Client: What surface of this ArsR family transcriptional regulator does my nanobody cover?

Target: MEIKSAAASLTALGHEGRLVVYRRLVRAGPAGLAAGVLAREVGLAPNTLSASLKVLVHAGLVTSRRDGRSVVYAAAFDHMATLIAYLVENCCLEAIALPSCIVAEGMS

Starting nanobody: QVQLQESGGGVVGPGGSLRLACAFSGRTSNVVQDAWFRQTPGEERDFVAAILRKTGLTSYGDFVEGRFTITRDNAKNTVNLQMNFLKPEDTADYYCAAFERTTPYEEELYWGQGTQVTVSS

Predicted starting complex, target first:
Amino acid sequence: MEIKSAAASLTALGHEGRLVVYRRLVRAGPAGLAAGVLAREVGLAPNTLSASLKVLVHAGLVTSRRDGRSVVYAAAFDHMATLIAYLVENCCLEAIALPSCIVAEGMS
Amino acid sequence: QVQLQESGGGVVGPGGSLRLACAFSGRTSNVVQDAWFRQTPGEERDFVAAILRKTGLTSYGDFVEGRFTITRDNAKNTVNLQMNFLKPEDTADYYCAAFERTTPYEEELYWGQGTQVTVSS
Repeated sequence: MEIKSAAASLTALGHEGRLVVYRRLVRAGPAGLAAGVLAREVGLAPNTLSASLKVLVHAGLVTSRRDGRSVVYAAAFDHMATLIAYLVENCCLEAIALPSCIVAEGMS
Repeated sequence: QVQLQESGGGVVGPGGSLRLACAFSGRTSNVVQDAWFRQTPGEERDFVAAILRKTGLTSYGDFVEGRFTITRDNAKNTVNLQMNFLKPEDTADYYCAAFERTTPYEEELYWGQGTQVTVSS
């Protein structure tokens, strides 16, 4: 992960309304939620939610998929895992390399 | 495109155990997450368990309560669900799923055909 990508992700999360939206999607798990359900559950107007989702999607924190005629949003757990690994890589940081020292084991 | 095939379903008494397997074939290079879901007739699919391919991190639905374990065998390209202490409420069709990252912003979800688990009293 590059520092610009990490900074963009943190900037997107650094807003109370967007953080509420993001955390509700985390609770939904990989199944995600359709925008209408999400708007009602977090108490946001549709236009406000749409703006928040756009920011979160462009930061790589949320993904979308089609489910029939609906669009479903989910937290990008793979991106979040990578972001956390980047942030805690202090023991092995020599600048530009991604954190192999965290070693998210492919061993299971 | 990725193809998924479940196996290991069956009939078991309450408190019993079953092990489900899901074999992946075809193009899987962009799959980032594997999961199990379950469905009873007339209901939406419920999230059971997931595993991230890169990190091995796992997550579970709240109803699992520590009874199920998802694991992945990278060499065999399979994901397994060990189910212990089964309850009648766990009776459902179980589906494996693959989450493919198609763009930085979008994913595509692929499903297997399902395997039935029946826990009879």

Consultant: It spans helices, strands and a loop. The binder's CDR3 runs along target Thr63 to Arg65 and reaches Val57, His58 and Asp78. Its CDR2 meets target Phe77 and Asp78, while binder phenylalanines cover target Pro30 and Ala31. Numbering is sequential along each chain, with no antibody scheme. All structures and binding outcomes here are computed, not measured. Each design is made from the best so far, called the reference, and compared with it.

Client: Does the Y105K+L109F variant lose affinity for the target?

Consultant: Yes, predicted affinity falls sharply. In the reference, binder Tyr105 lies against target Val57 and His58, and binder Leu109 against target Arg65. The variant cannot be placed reliably, so neither edit can be singled out. The start remains the reference.

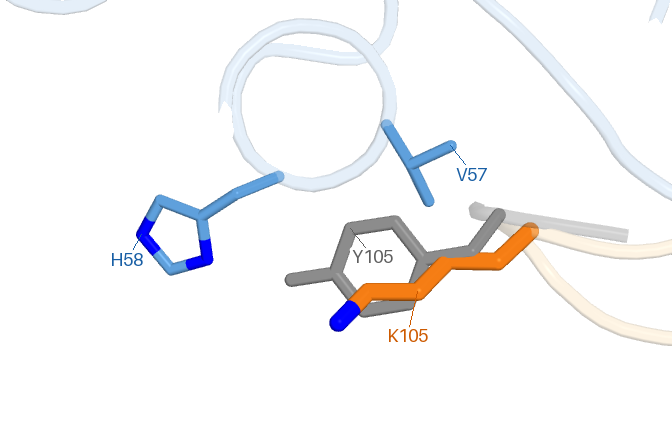
Y105K by target Val57 and His58, with the old side chain gray, the new one orange and target residues blue. In every panel, a dashed line is a polar contact in that particular model; the text counts only contacts that most of the models share.

Client: Is R101D+L109Y predicted to strengthen or weaken binding?

Consultant: Predicted to weaken it greatly. Binder Arg101 forms a salt bridge with target Asp78, which an aspartate might repel instead. Tyrosine also adds bulk near target Arg65, but without a dependable pose both explanations are inferences.

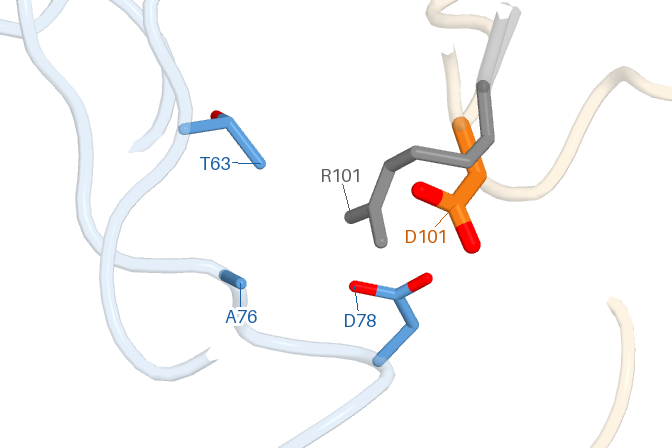
R101D laid onto the earlier design's pose, with target Thr63, Ala76 and Asp78.

Client: Explain briefly how V32K+Y105K changes binding.

Consultant: It leaves predicted binding about as is, so the reference stands. Binder Val32 rests on target Asp78, which Lys32 only grazes. Binder Lys105 loses target His58 but keeps Val57 and the backbone hydrogen bond to Ser64. Since Y105K is tolerated here, L109F becomes the likelier cause of the first design's loss.

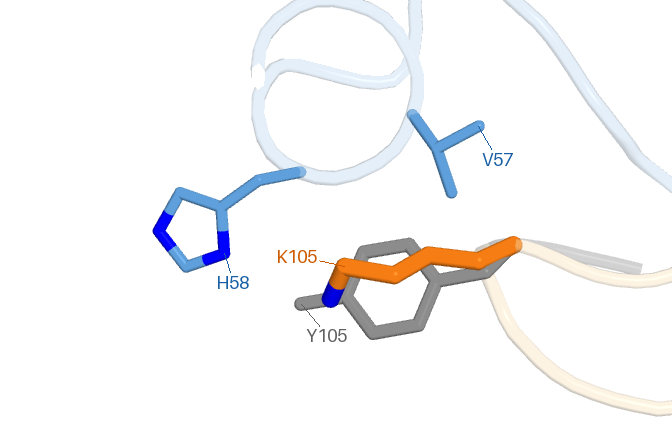
Y105K with target Val57 and His58.

Client: Does Q33Y+L109G make this a weaker binder?

Consultant: Yes, it is predicted to be far weaker. Binder Gln33 sits against target Pro30, where tyrosine may be too large, and glycine removes the side chain that meets target Arg65. No trustworthy complex emerges to show which matters.

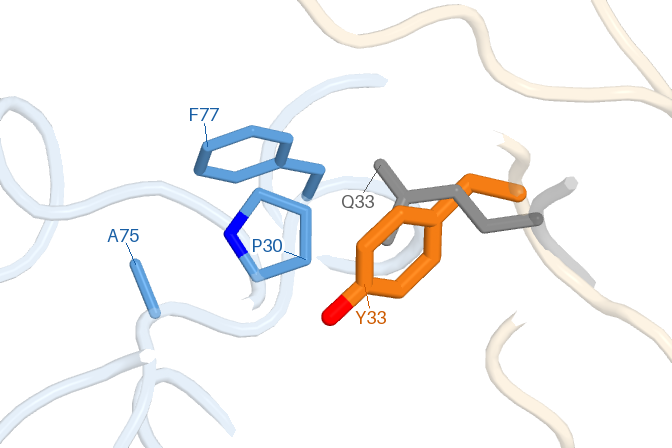
Q33Y near target Pro30, Ala75 and Phe77.

Client: Does R101L alone cost affinity?

Consultant: Yes, much of the predicted affinity is lost. The variant's placement is uncertain, but leucine cannot replace arginine's salt bridge to target Asp78. That suggests this position needs more than hydrophobic bulk.

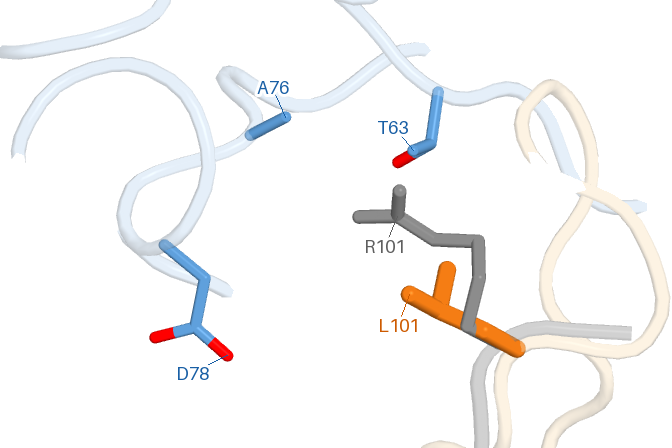
R101L beside target Thr63, Ala76 and Asp78.

Client: Should V32A+L109H strengthen or weaken binding?

Consultant: It is predicted to weaken it severely. Alanine trims the side chain touching target Asp78, and histidine puts a polar ring where leucine meets target Arg65. The model settles on no convincing arrangement, leaving the cause open.

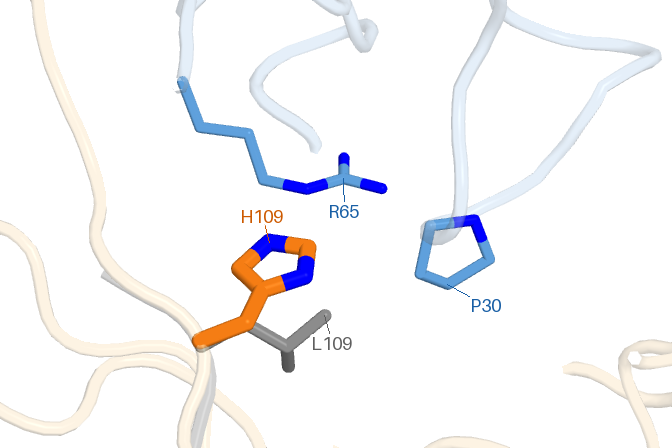
L109H with target Pro30 and Arg65.

Client: How does G56Y+L57W change binding?

Consultant: It boosts predicted binding, and this design becomes the reference. Binder Leu57 hardly reaches target Ala81, whereas Trp57 lies against both Ala81 and Ile84. A broad indole plausibly suits that hydrophobic helix face. Binder position 56 has no consistent contact before or after, though this pair alone cannot assign the credit.

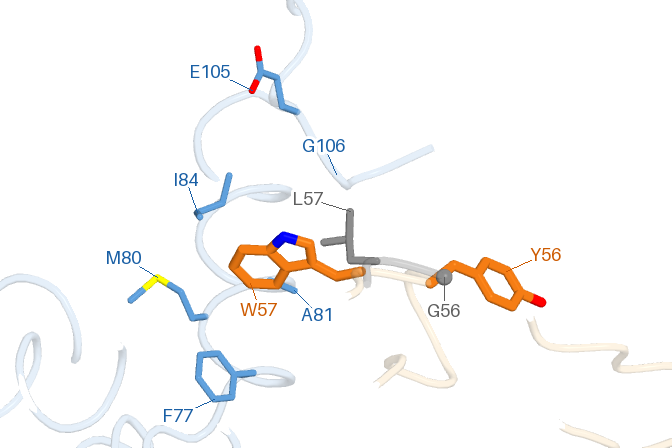
G56Y+L57W near target Phe77, Ala81, Ile84 and Gly106.

Client: Is the nanobody a weaker binder with Y105H+E107Y?

Consultant: Yes, far weaker in the prediction. Binder Glu107 hydrogen-bonds to target Thr63 and forms a salt bridge with Arg65. Tyr107 gives up both and hydrogen-bonds to target Asp78. Binder His105 trades tyrosine's hydrogen bond to target His58 for one to the Val57 backbone. The pose shifts, and binder Arg101 leaves target Thr63. The new bonds apparently fail to make up for the old network.

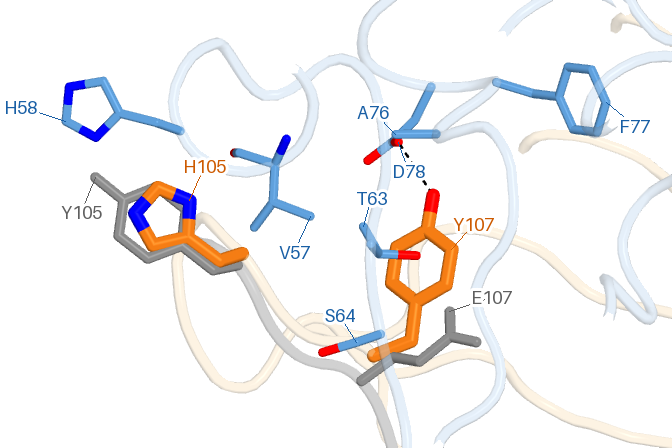
Y105H+E107Y with target Val57, His58, Thr63, Ser64 and Asp78.

Client: Does the Y105W+E106K variant lose affinity?

Consultant: Yes, computed affinity drops. Binder Trp105 keeps target Val57 and the backbone bond to Ser64, but loses the packing and hydrogen bond with His58. Binder Arg101 also loses target Thr63. Binder residue 106 only brushes target Ser64 either way, although its charge reversal could still contribute.

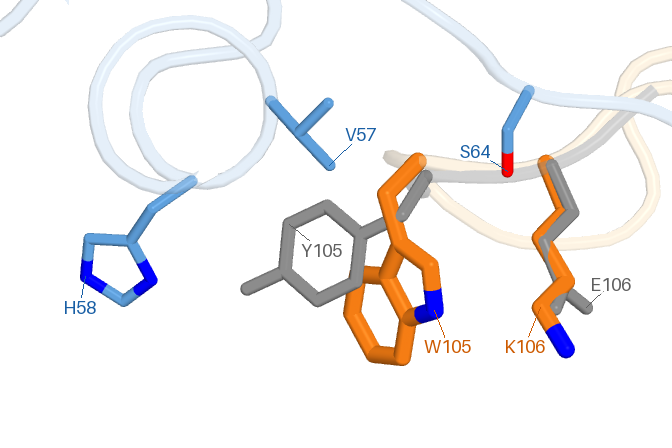
Y105W+E106K by target Val57, His58 and Ser64.

Client: Is R101K expected to strengthen or weaken binding?

Consultant: Expected to weaken it greatly. Binder Lys101 retains the salt bridge to target Asp78 but lacks arginine's packing against Thr63. Positive charge alone therefore seems insufficient: arginine's longer reach and flat guanidinium group may let it serve both partners.

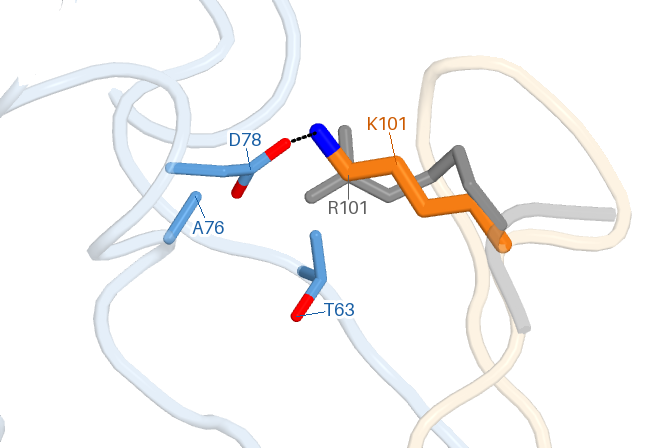
R101K with target Thr63, Ala76 and Asp78.

Client: Tell me how L52R+E107H changes binding.

Consultant: It erodes predicted binding severely. Binder Leu52 nestles against target Phe77 and Asp78, a spot that may not accommodate arginine. Histidine meanwhile removes the negative charge paired with target Arg65. The new pose is too uncertain to separate these effects.

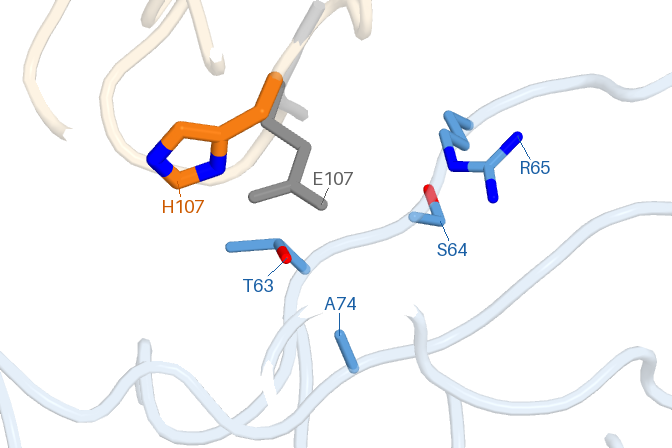
E107H among target Thr63, Ser64, Arg65 and Ala74.

Client: Does T55M+S59Y make it a weaker binder?

Consultant: No, a stronger one by prediction, and both edits join the reference. Binder Thr55 touches target Ala81, while Met55 reaches Ala85, a helical turn along. Binder Ser59 scarcely meets target Pro30, but Tyr59 covers Pro30 and Phe77, rings well suited to an aromatic partner. The added nonpolar contact seems to outweigh binder Gln33 losing target Pro30.

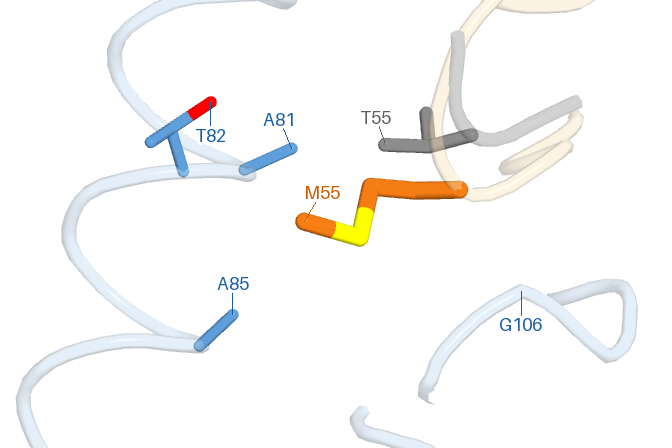
T55M near target Ala81, Thr82 and Ala85.

Client: Is affinity lost with T102I+L109V?

Consultant: No, predicted affinity is roughly preserved, and the reference stays. Binder residue 102 makes no lasting contact in either form, and Val109 still meets target Arg65. Elsewhere, binder Phe37 gains target Pro30 while binder Met55 loses target Ala85.

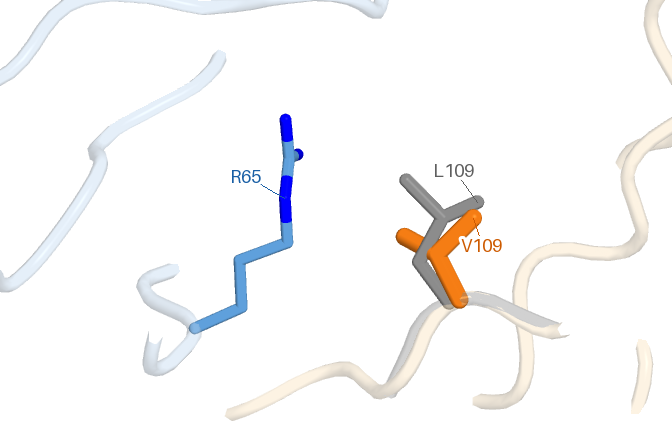
L109V beside target Arg65.

Client: Is F99Y predicted to strengthen or weaken binding?

Consultant: Predicted to weaken it. Binder Tyr99 rests on target Pro30 as phenylalanine does, and adds a hydrogen bond to its backbone, so the contacts don't explain the loss. Perhaps taking the hydroxyl out of water costs more than that bond returns.

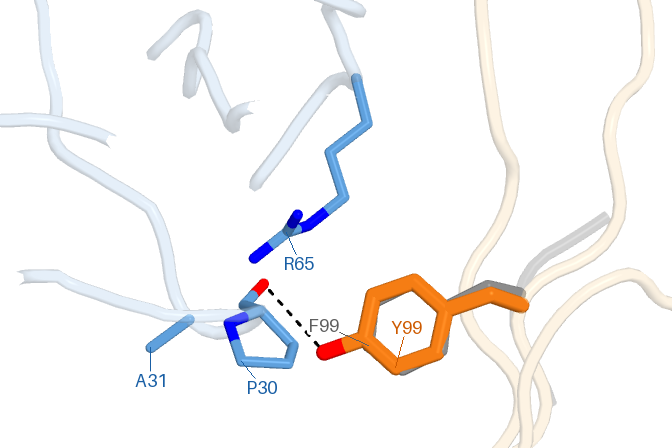
F99Y with target Pro30, Ala31 and Arg65.

Client: Briefly, what does Y56G do to binding?

Consultant: It boosts modelled binding, making this the new reference. Binder Tyr56 by now leans on target Gly106, and restoring glycine removes that contact, so the gain has no obvious source at the interface. Glycine may suit the loop's shape better. The result also suggests that Trp57 drives the gain from G56Y+L57W.

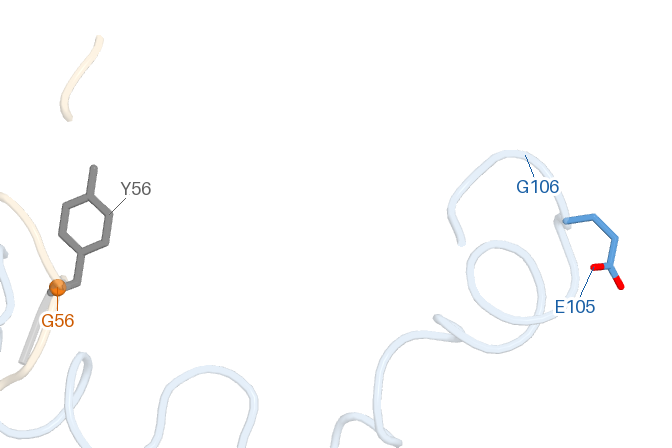
Y56G near the target's Glu105 and Gly106.

Client: Does F99L make the binder weaker?

Consultant: Yes, much weaker in the model. Binder Leu99 still touches target Pro30, but the pose moves, bringing binder Asp62 near the like-charged target Glu105. Phenylalanine's flat ring against proline may help hold the nanobody's orientation.

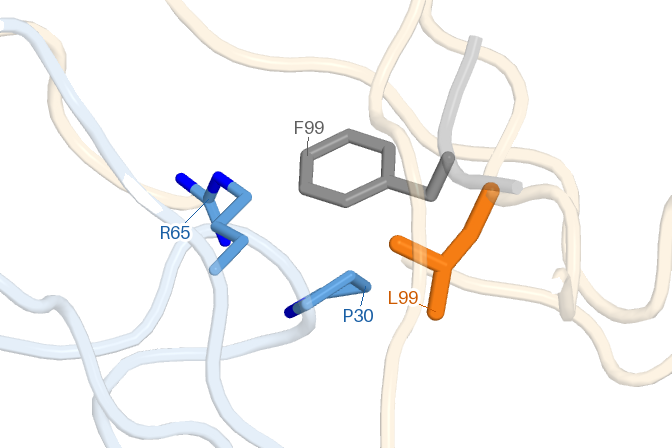
F99L by target Pro30 and Arg65.

Client: Does L109V on its own lose affinity?

Consultant: No, predicted affinity is about the same, and the edit is not kept. Binder Val109 contacts target Arg65 as leucine does, despite a shift in pose. A smaller aliphatic side chain appears adequate here.

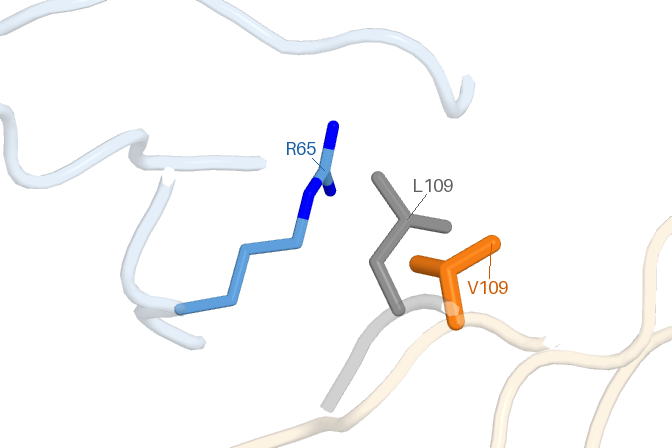
L109V with target Arg65.

Client: Which design is best overall?

Consultant: The one carrying T55M+L57W+S59Y, all in CDR2. It is predicted to bind far better than the start, with a confidently modelled interface.

Its sequence: QVQLQESGGGVVGPGGSLRLACAFSGRTSNVVQDAWFRQTPGEERDFVAAILRKMGWTYYGDFVEGRFTITRDNAKNTVNLQMNFLKPEDTADYYCAAFERTTPYEEELYWGQGTQVTVSS

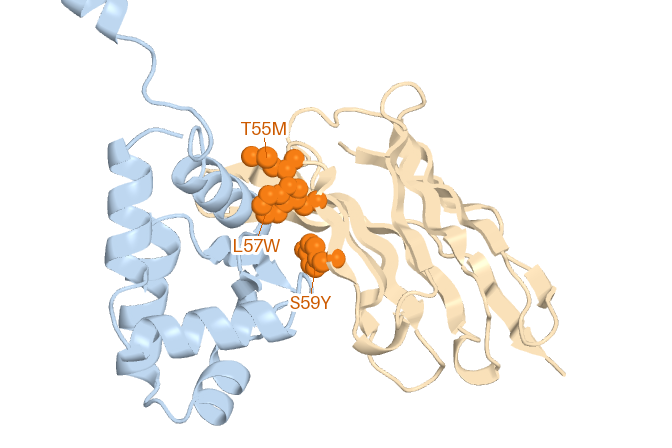
The whole final complex, with the target pale blue, the binder pale orange and side chains that differ from the start as orange spheres.

Client: What does this target want from a binder?

Consultant: The predictions favor a specific polar network in CDR3 beside broad hydrophobic coverage from CDR2. In CDR3, that means Arg101 spanning target Asp78 and Thr63, and Glu107 engaging target Thr63 and Arg65, though Glu107 is only ever changed alongside another edit. Binder positions 105 and 107 bond through their backbones to target Ser64. Binder Phe99 suits target Pro30, and leucine or valine at 109 suits target Arg65.

In CDR2, they favor Trp57 on target Ala81 and Ile84, a retained Leu52 on target Phe77 and Asp78, and glycine at 56. Binder Met55 and Tyr59 are favored as a pair: in the final complex the methionine covers target Ala81, Thr82 and Ala85, and the tyrosine target Pro30 and Phe77.

They argue against replacing binder Arg101, even with lysine, or exchanging Phe99 for tyrosine or leucine. Rings or glycine at binder position 109 also look risky, although that evidence comes only from paired edits.